Q: What surface does this nanobody cover on its target, a cupin 2 conserved barrel domain-containing protein?

The target is: MTSATRDEVPVALEGDGLELRVKPIGGGMSIGYLTLPRGTDMGPALKGMPGDACQCPHWGYVLKGRIRMRTAGGEETFEAGQAYYWSPGHVPVVEEDCELVEFSPTEEFEKVIDHVVSQAG

The starting binder is: ELQLVESGGGLVQAGGSLTVSCAASGFPISSAYTGWSRQAPGKERELVAYIGFSGRKLYEDTVKGRFTISRDNAKNTLYLQMNSLKPEDTAMYYCARVGFATGDSLYWGQGTQVTVSG

Predicted starting complex, target first:
Amino acid sequence: MTSATRDEVPVALEGDGLELRVKPIGGGMSIGYLTLPRGTDMGPALKGMPGDACQCPHWGYVLKGRIRMRTAGGEETFEAGQAYYWSPGHVPVVEEDCELVEFSPTEEFEKVIDHVVSQAG
Amino acid sequence: ELQLVESGGGLVQAGGSLTVSCAASGFPISSAYTGWSRQAPGKERELVAYIGFSGRKLYEDTVKGRFTISRDNAKNTLYLQMNSLKPEDTAMYYCARVGFATGDSLYWGQGTQVTVSG
Repeated sequence: MTSATRDEVPVALEGDGLELRVKPIGGGMSIGYLTLPRGTDMGPALKGMPGDACQCPHWGYVLKGRIRMRTAGGEETFEAGQAYYWSPGHVPVVEEDCELVEFSPTEEFEKVIDHVVSQAG
Repeated sequence: ELQLVESGGGLVQAGGSLTVSCAASGFPISSAYTGWSRQAPGKERELVAYIGFSGRKLYEDTVKGRFTISRDNAKNTLYLQMNSLKPEDTAMYYCARVGFATGDSLYWGQGTQVTVSG
């Protein structure tokens, strides 16, 4: 069994005000603590992925702020106090400085990170 | 404080091998996206290889099969083993924490020069 607070999980990736703290937790899953500043739009970084969108599913909880998910079917907004499931095919757009705790399949999550990092380069 | 110190650069003949090292302090290298970038004279800096929080490795296409990234978590040290070196591999090699931002977050150390002659 394992547990972690945000501060216990080391920063894996950061830049442009974004911070990803992530570690594997077993079962092929990773826990992530994300800090996302208002105005973040992941659309440009996800261009080139299938559907120009994140294909990694996420299960999580919005700790702070507000975030909009763009999909082929429209948009939906999530805010502090909501638990969520974000199915494949989503593009995050941050409306208010946001903090999340979320759980994701490690392999699928890292494929998205590989793409995002390669687009920055 | 966060610190990355590269070493092991030098002059090597084409077809030769060289390993460069990066000693990290201030964060656990085992859990961060860290990697190597390089900058040849007059060229933009380019990401060469990185290793992620789960140990997944990625390589730029022109070095794949020739270069191997690894880390020693006990020593908090990142390595790049470079084999079958070519003159176009000549560059300043930088150890970096890989980030979302261009340039700034891919560049943390002072670099180590690798020069491939012949």

A: It covers strands and loops within target P10 to S30, and a helical face including target E110, D114 and V117. Numbering is sequential along each chain, not an antibody scheme. All structures and binding verdicts here are computed, not measured.

Q: Quick check on binder swaps F53->A, T102->N and S105->G: gain, loss, or wash?

A: A predicted loss. In CDR2, binder F53 lies against a target patch including V22, P24 and F109, where alanine makes no steady contact. That probably matters more than the peripheral CDR3 swaps, though none is isolated.

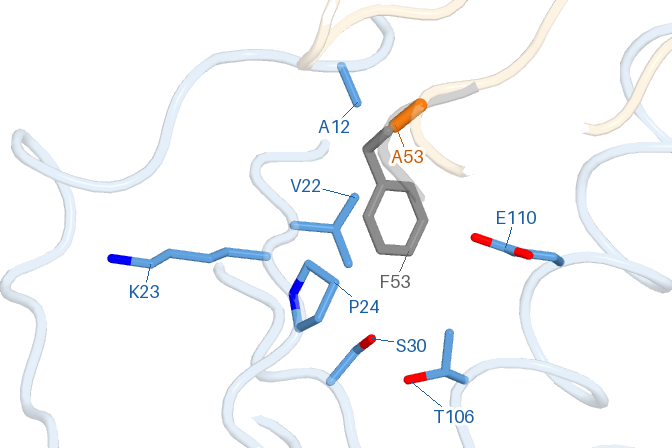
F53->A near target V22 and P24, with the old side chain gray, the new orange and target residues blue. Throughout, dashed lines are the polar contacts of just the one model drawn; the text follows the consensus of the predictions, so the two can differ.

Q: Are Y33->R, F53->G and L58->T bad news for binding?

A: Yes, very bad news in the prediction. The swaps replace binder Y33, which meets target A12, L13 and I113, along with the F53 ring and a leucine against target D114. The variant cannot be placed reliably, so blaming lost aromatic packing is an inference.

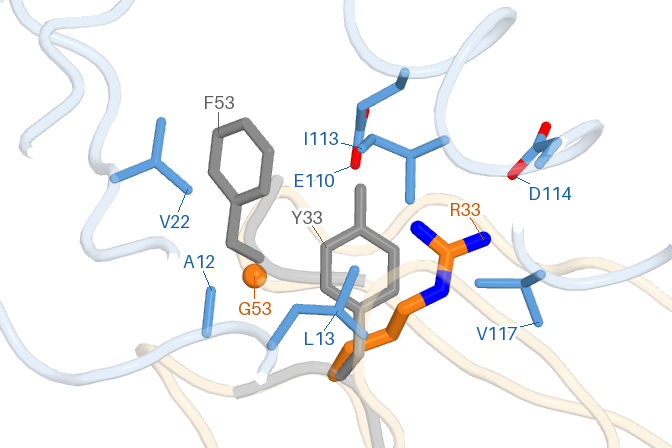
F53->G and Y33->R, overlaid on the earlier pose, near target A12, V22 and I113.

Q: Is the design with S31->I and F100->T a stronger binder than the running best?

A: No, it is predicted to be equivalent. Binder I31 adds contact with target A12. Binder T100 loses packing against target L18 and V116, but keeps the backbone hydrogen bond to target E14 and adds a bond to G15. These changes may offset each other.

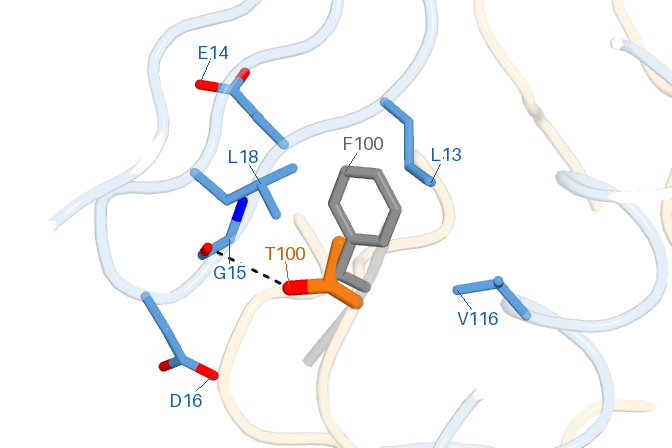
F100->T among target L13, E14, G15 and L18.

Q: With F53->I, S54->Y and L58->Y, does the binder hold on any differently?

A: Not really, as modelled. Binder I53 trades the ring's patch for target A12, and binder Y58 loses target D114. Binder Y54 now rests against target T106 and E110, perhaps compensating.

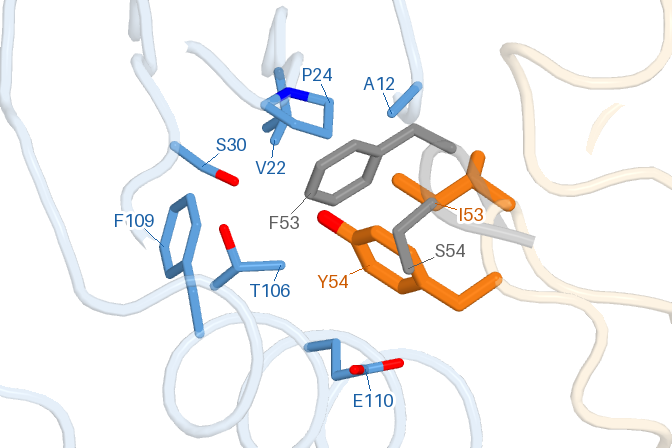
F53->I and S54->Y near target A12, T106 and E110.

Q: Gain, loss, or wash for F53->S, G99->E and T102->H?

A: A large predicted loss, with no dependable binding position. Serine removes the aromatic ring, and glutamate puts a charge where binder G99 skims target L13 and E14. Either could hurt.

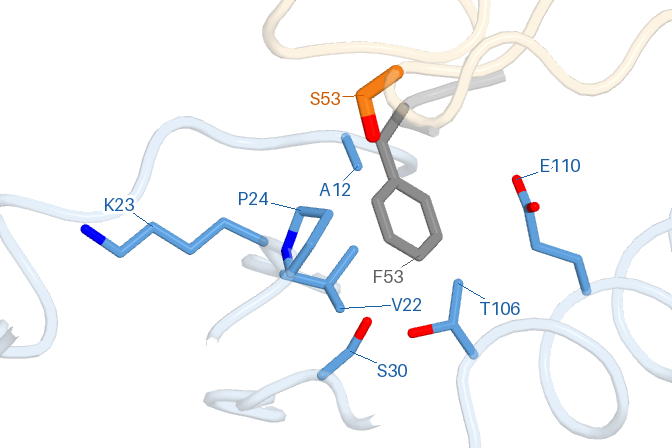
F53->S, overlaid on the earlier pose, near target V22 and P24.

Q: Do S31->D, S54->T and V98->L spell bad news?

A: No, predicted good news, and this design replaces the start as the running best. Binder T54 keeps the hydrogen bond to target E110 and adds packing there. Binder D31 stays against target P10, while binder L98 only grazes target L13 and V117, which valine contacted more fully. No single swap can take the credit.

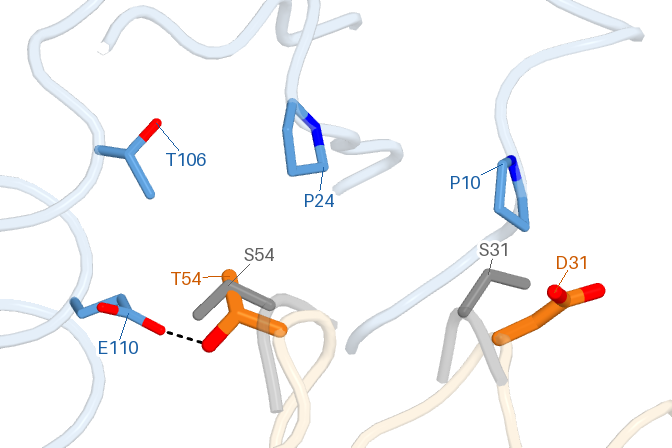
S54->T and S31->D with target E110 and P10.

Q: Do G99->F, G103->Y and D104->E make a stronger binder than the running best?

A: No, a far weaker one by prediction. In CDR3, F99 gains packing against target E14 and G15, binder Y103 reaches target G121, and position 104 still has no steady partner. These added contacts do not explain the drop.

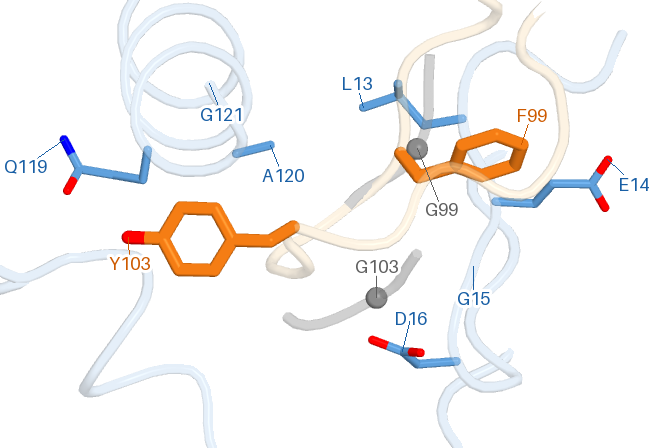
G99->F and G103->Y near target E14, G15 and G121.

Q: If we swap in D31->E, R56->G and G103->N, does the grip change?

A: Yes, the computed hold weakens sharply, leaving no trustworthy pose. Binder D31 had touched target P10, and binder G103 had no steady partner. Removing binder R56's salt bridge to target D114 is a plausible cause, though not an isolated one.

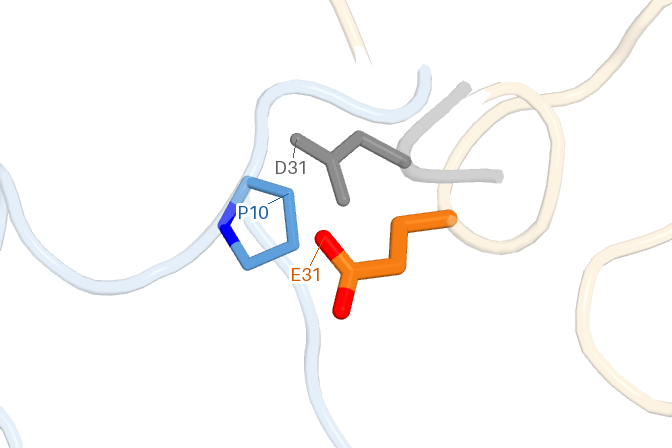
D31->E beside target P10.

Q: F53->W, L58->H and A101->G: gain, loss, or wash?

A: A predicted wash. Binder W53 covers much the same patch, exchanging target K23 for I113. Binder H58 and Y33 gain hydrogen bonds to target D114 as binder Y50 loses its own, and binder G101 gives up target A120.

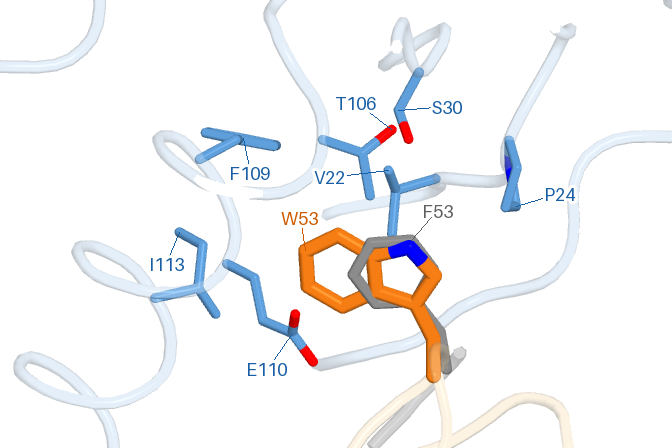
F53->W among target V22, P24, F109 and I113.

Q: Is pairing T54->A with D104->R bad news?

A: Yes, predicted binding falls. Binder A54 loses threonine's packing and side-chain hydrogen bond with target E110, bonding through its backbone instead. Binder R104, like the aspartate, finds no steady partner. Neither swap is tested alone.

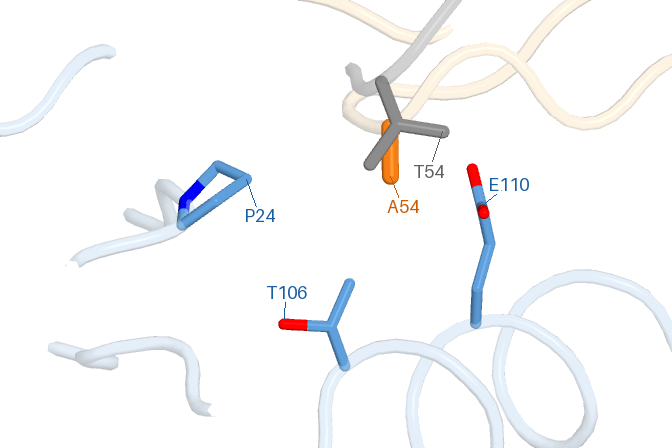
T54->A near target T106 and E110.

Q: Is the design with Y33->I and R56->Y stronger than the running best?

A: No, it is expected to be far weaker, and its placement is uncertain. It removes both the CDR1 ring against target A12, L13 and I113 and the positive charge beside target D114. Both plausibly help anchor the binder.

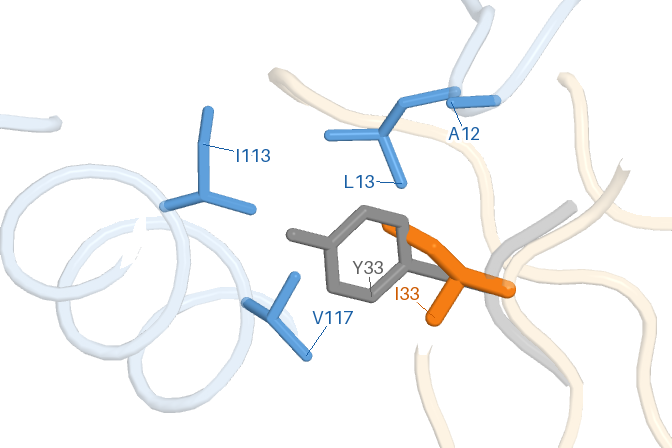
Y33->I, overlaid on the earlier pose, near target A12, L13 and I113.

Q: Does F53->Y alone change the binder's hold?

A: Yes, it is predicted to hold better and becomes the running best. The ring keeps its contacts with target V22, K23, P24, F109 and E110, and adds packing and a hydrogen bond with target S30. Tyrosine seems to suit a largely nonpolar patch with a polar partner at its edge.

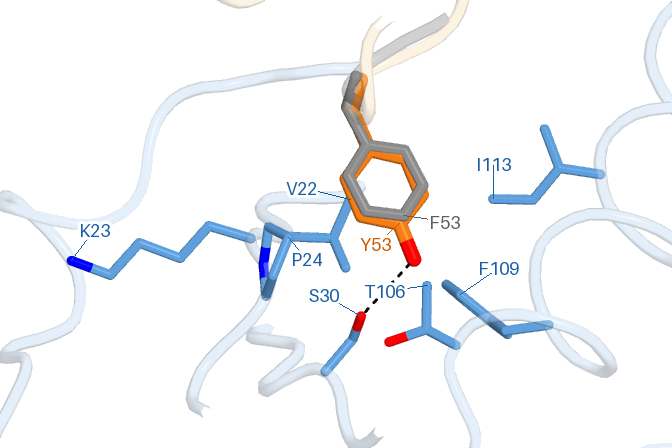
F53->Y among target V22, P24, S30 and F109.

Q: Quick check on P28->T, A101->G and D104->R: gain, loss, or wash?

A: A predicted gain, and all three carry forward. Binder R104 lies against target V117 and A120, where aspartate only brushed A120. Binder position 28 remains without steady contact and 101 stays marginal. Arginine's reach may help here, although the same swap found no partner earlier.

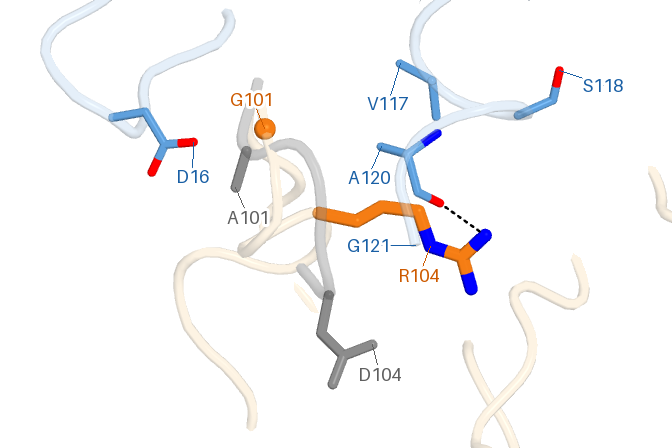
D104->R and A101->G near target D16, V117 and A120.

Q: Are T54->A and L58->N bad news together?

A: No, good news for predicted binding, giving a new running best. Binder A54 again bonds to target E110 through its backbone. Binder N58 keeps leucine's contact with target D114 and adds a hydrogen bond, while binder Y33 gains one to that carboxylate and Y50 loses one. T54->A also appeared in a losing design, so its effect may depend on the surrounding swaps.

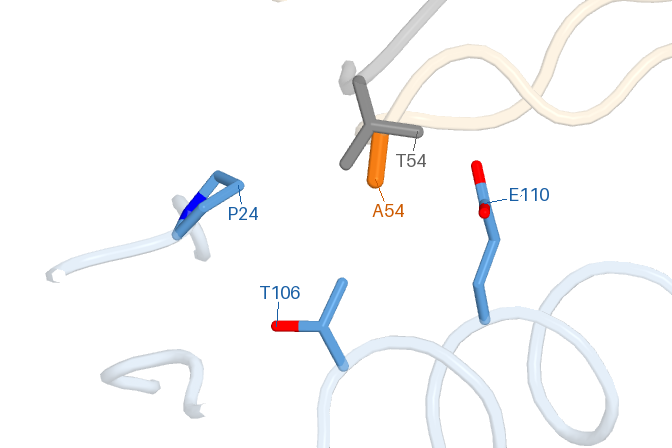
T54->A with target P24, T106 and E110.

Q: Is the T102->S design stronger than the running best?

A: No, it is computed to be equivalent and is not kept. Both residues make backbone and side-chain hydrogen bonds to target D16, suggesting threonine's methyl group adds little.

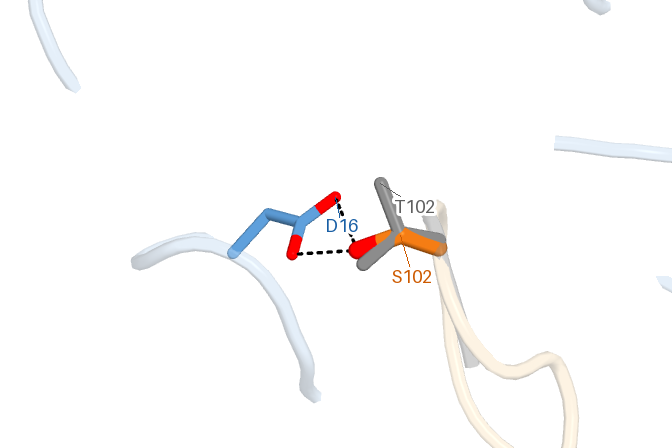
T102->S beside target D16.

Q: With S30->G in the binder, is the hold any different?

A: Not really; predicted binding is about the same, and the running best stands. Neither residue at this CDR1 position steadily touches the target.

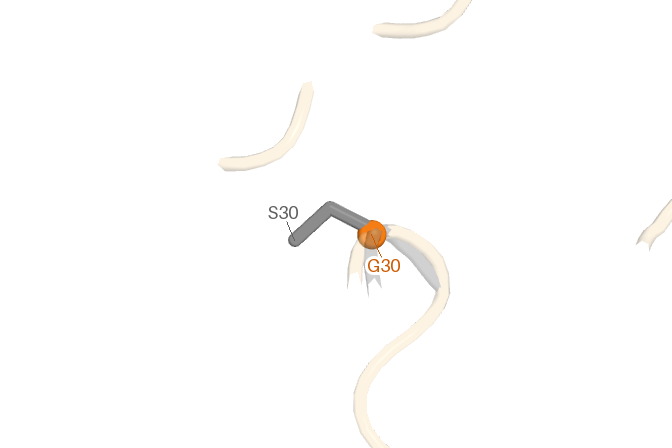
Binder S30->G, with no target residue close enough to draw.

Q: Which design is best overall?

A: The one carrying P28->T, S31->D, F53->Y, S54->A, L58->N, V98->L, A101->G and D104->R. It is predicted to bind far better than the start, with a confidently modelled interface.

Its sequence is: ELQLVESGGGLVQAGGSLTVSCAASGFTISDAYTGWSRQAPGKERELVAYIGYAGRKNYEDTVKGRFTISRDNAKNTLYLQMNSLKPEDTAMYYCARLGFGTGRSLYWGQGTQVTVSG

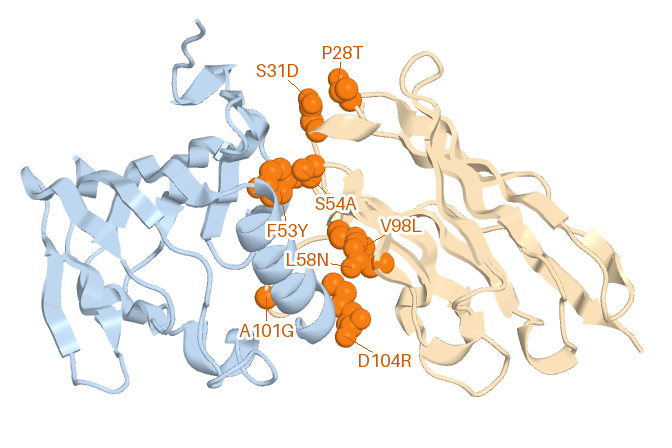
The final complex, with the target pale blue, the binder pale orange and side chains that differ from the start as orange spheres.

Q: What does this target want from a binder?

A: The predictions favor tyrosine at binder 53, covering the target's V22, P24 and F109 patch and bonding to its S30. That is the only gain traced to a single swap. Along the target's helix, they favor binder Y33 and Y50 for packing, with a positive R56 and a polar N58 facing acidic target D114, while the CDR2 backbone bonds to target E110.

In CDR3, binder F100 bonds backbone to backbone with target E14, as threonine also can, and binder R97 bonds to the backbone of target V11. A small hydroxyl side chain at binder 102 suits target D16, and arginine at binder 104 can reach target A120.

The predictions disfavor designs that shrink binder 53 to alanine, serine or glycine, replace binder Y33 or R56, or put a large side chain at binder G99, although each warning comes from combined swaps.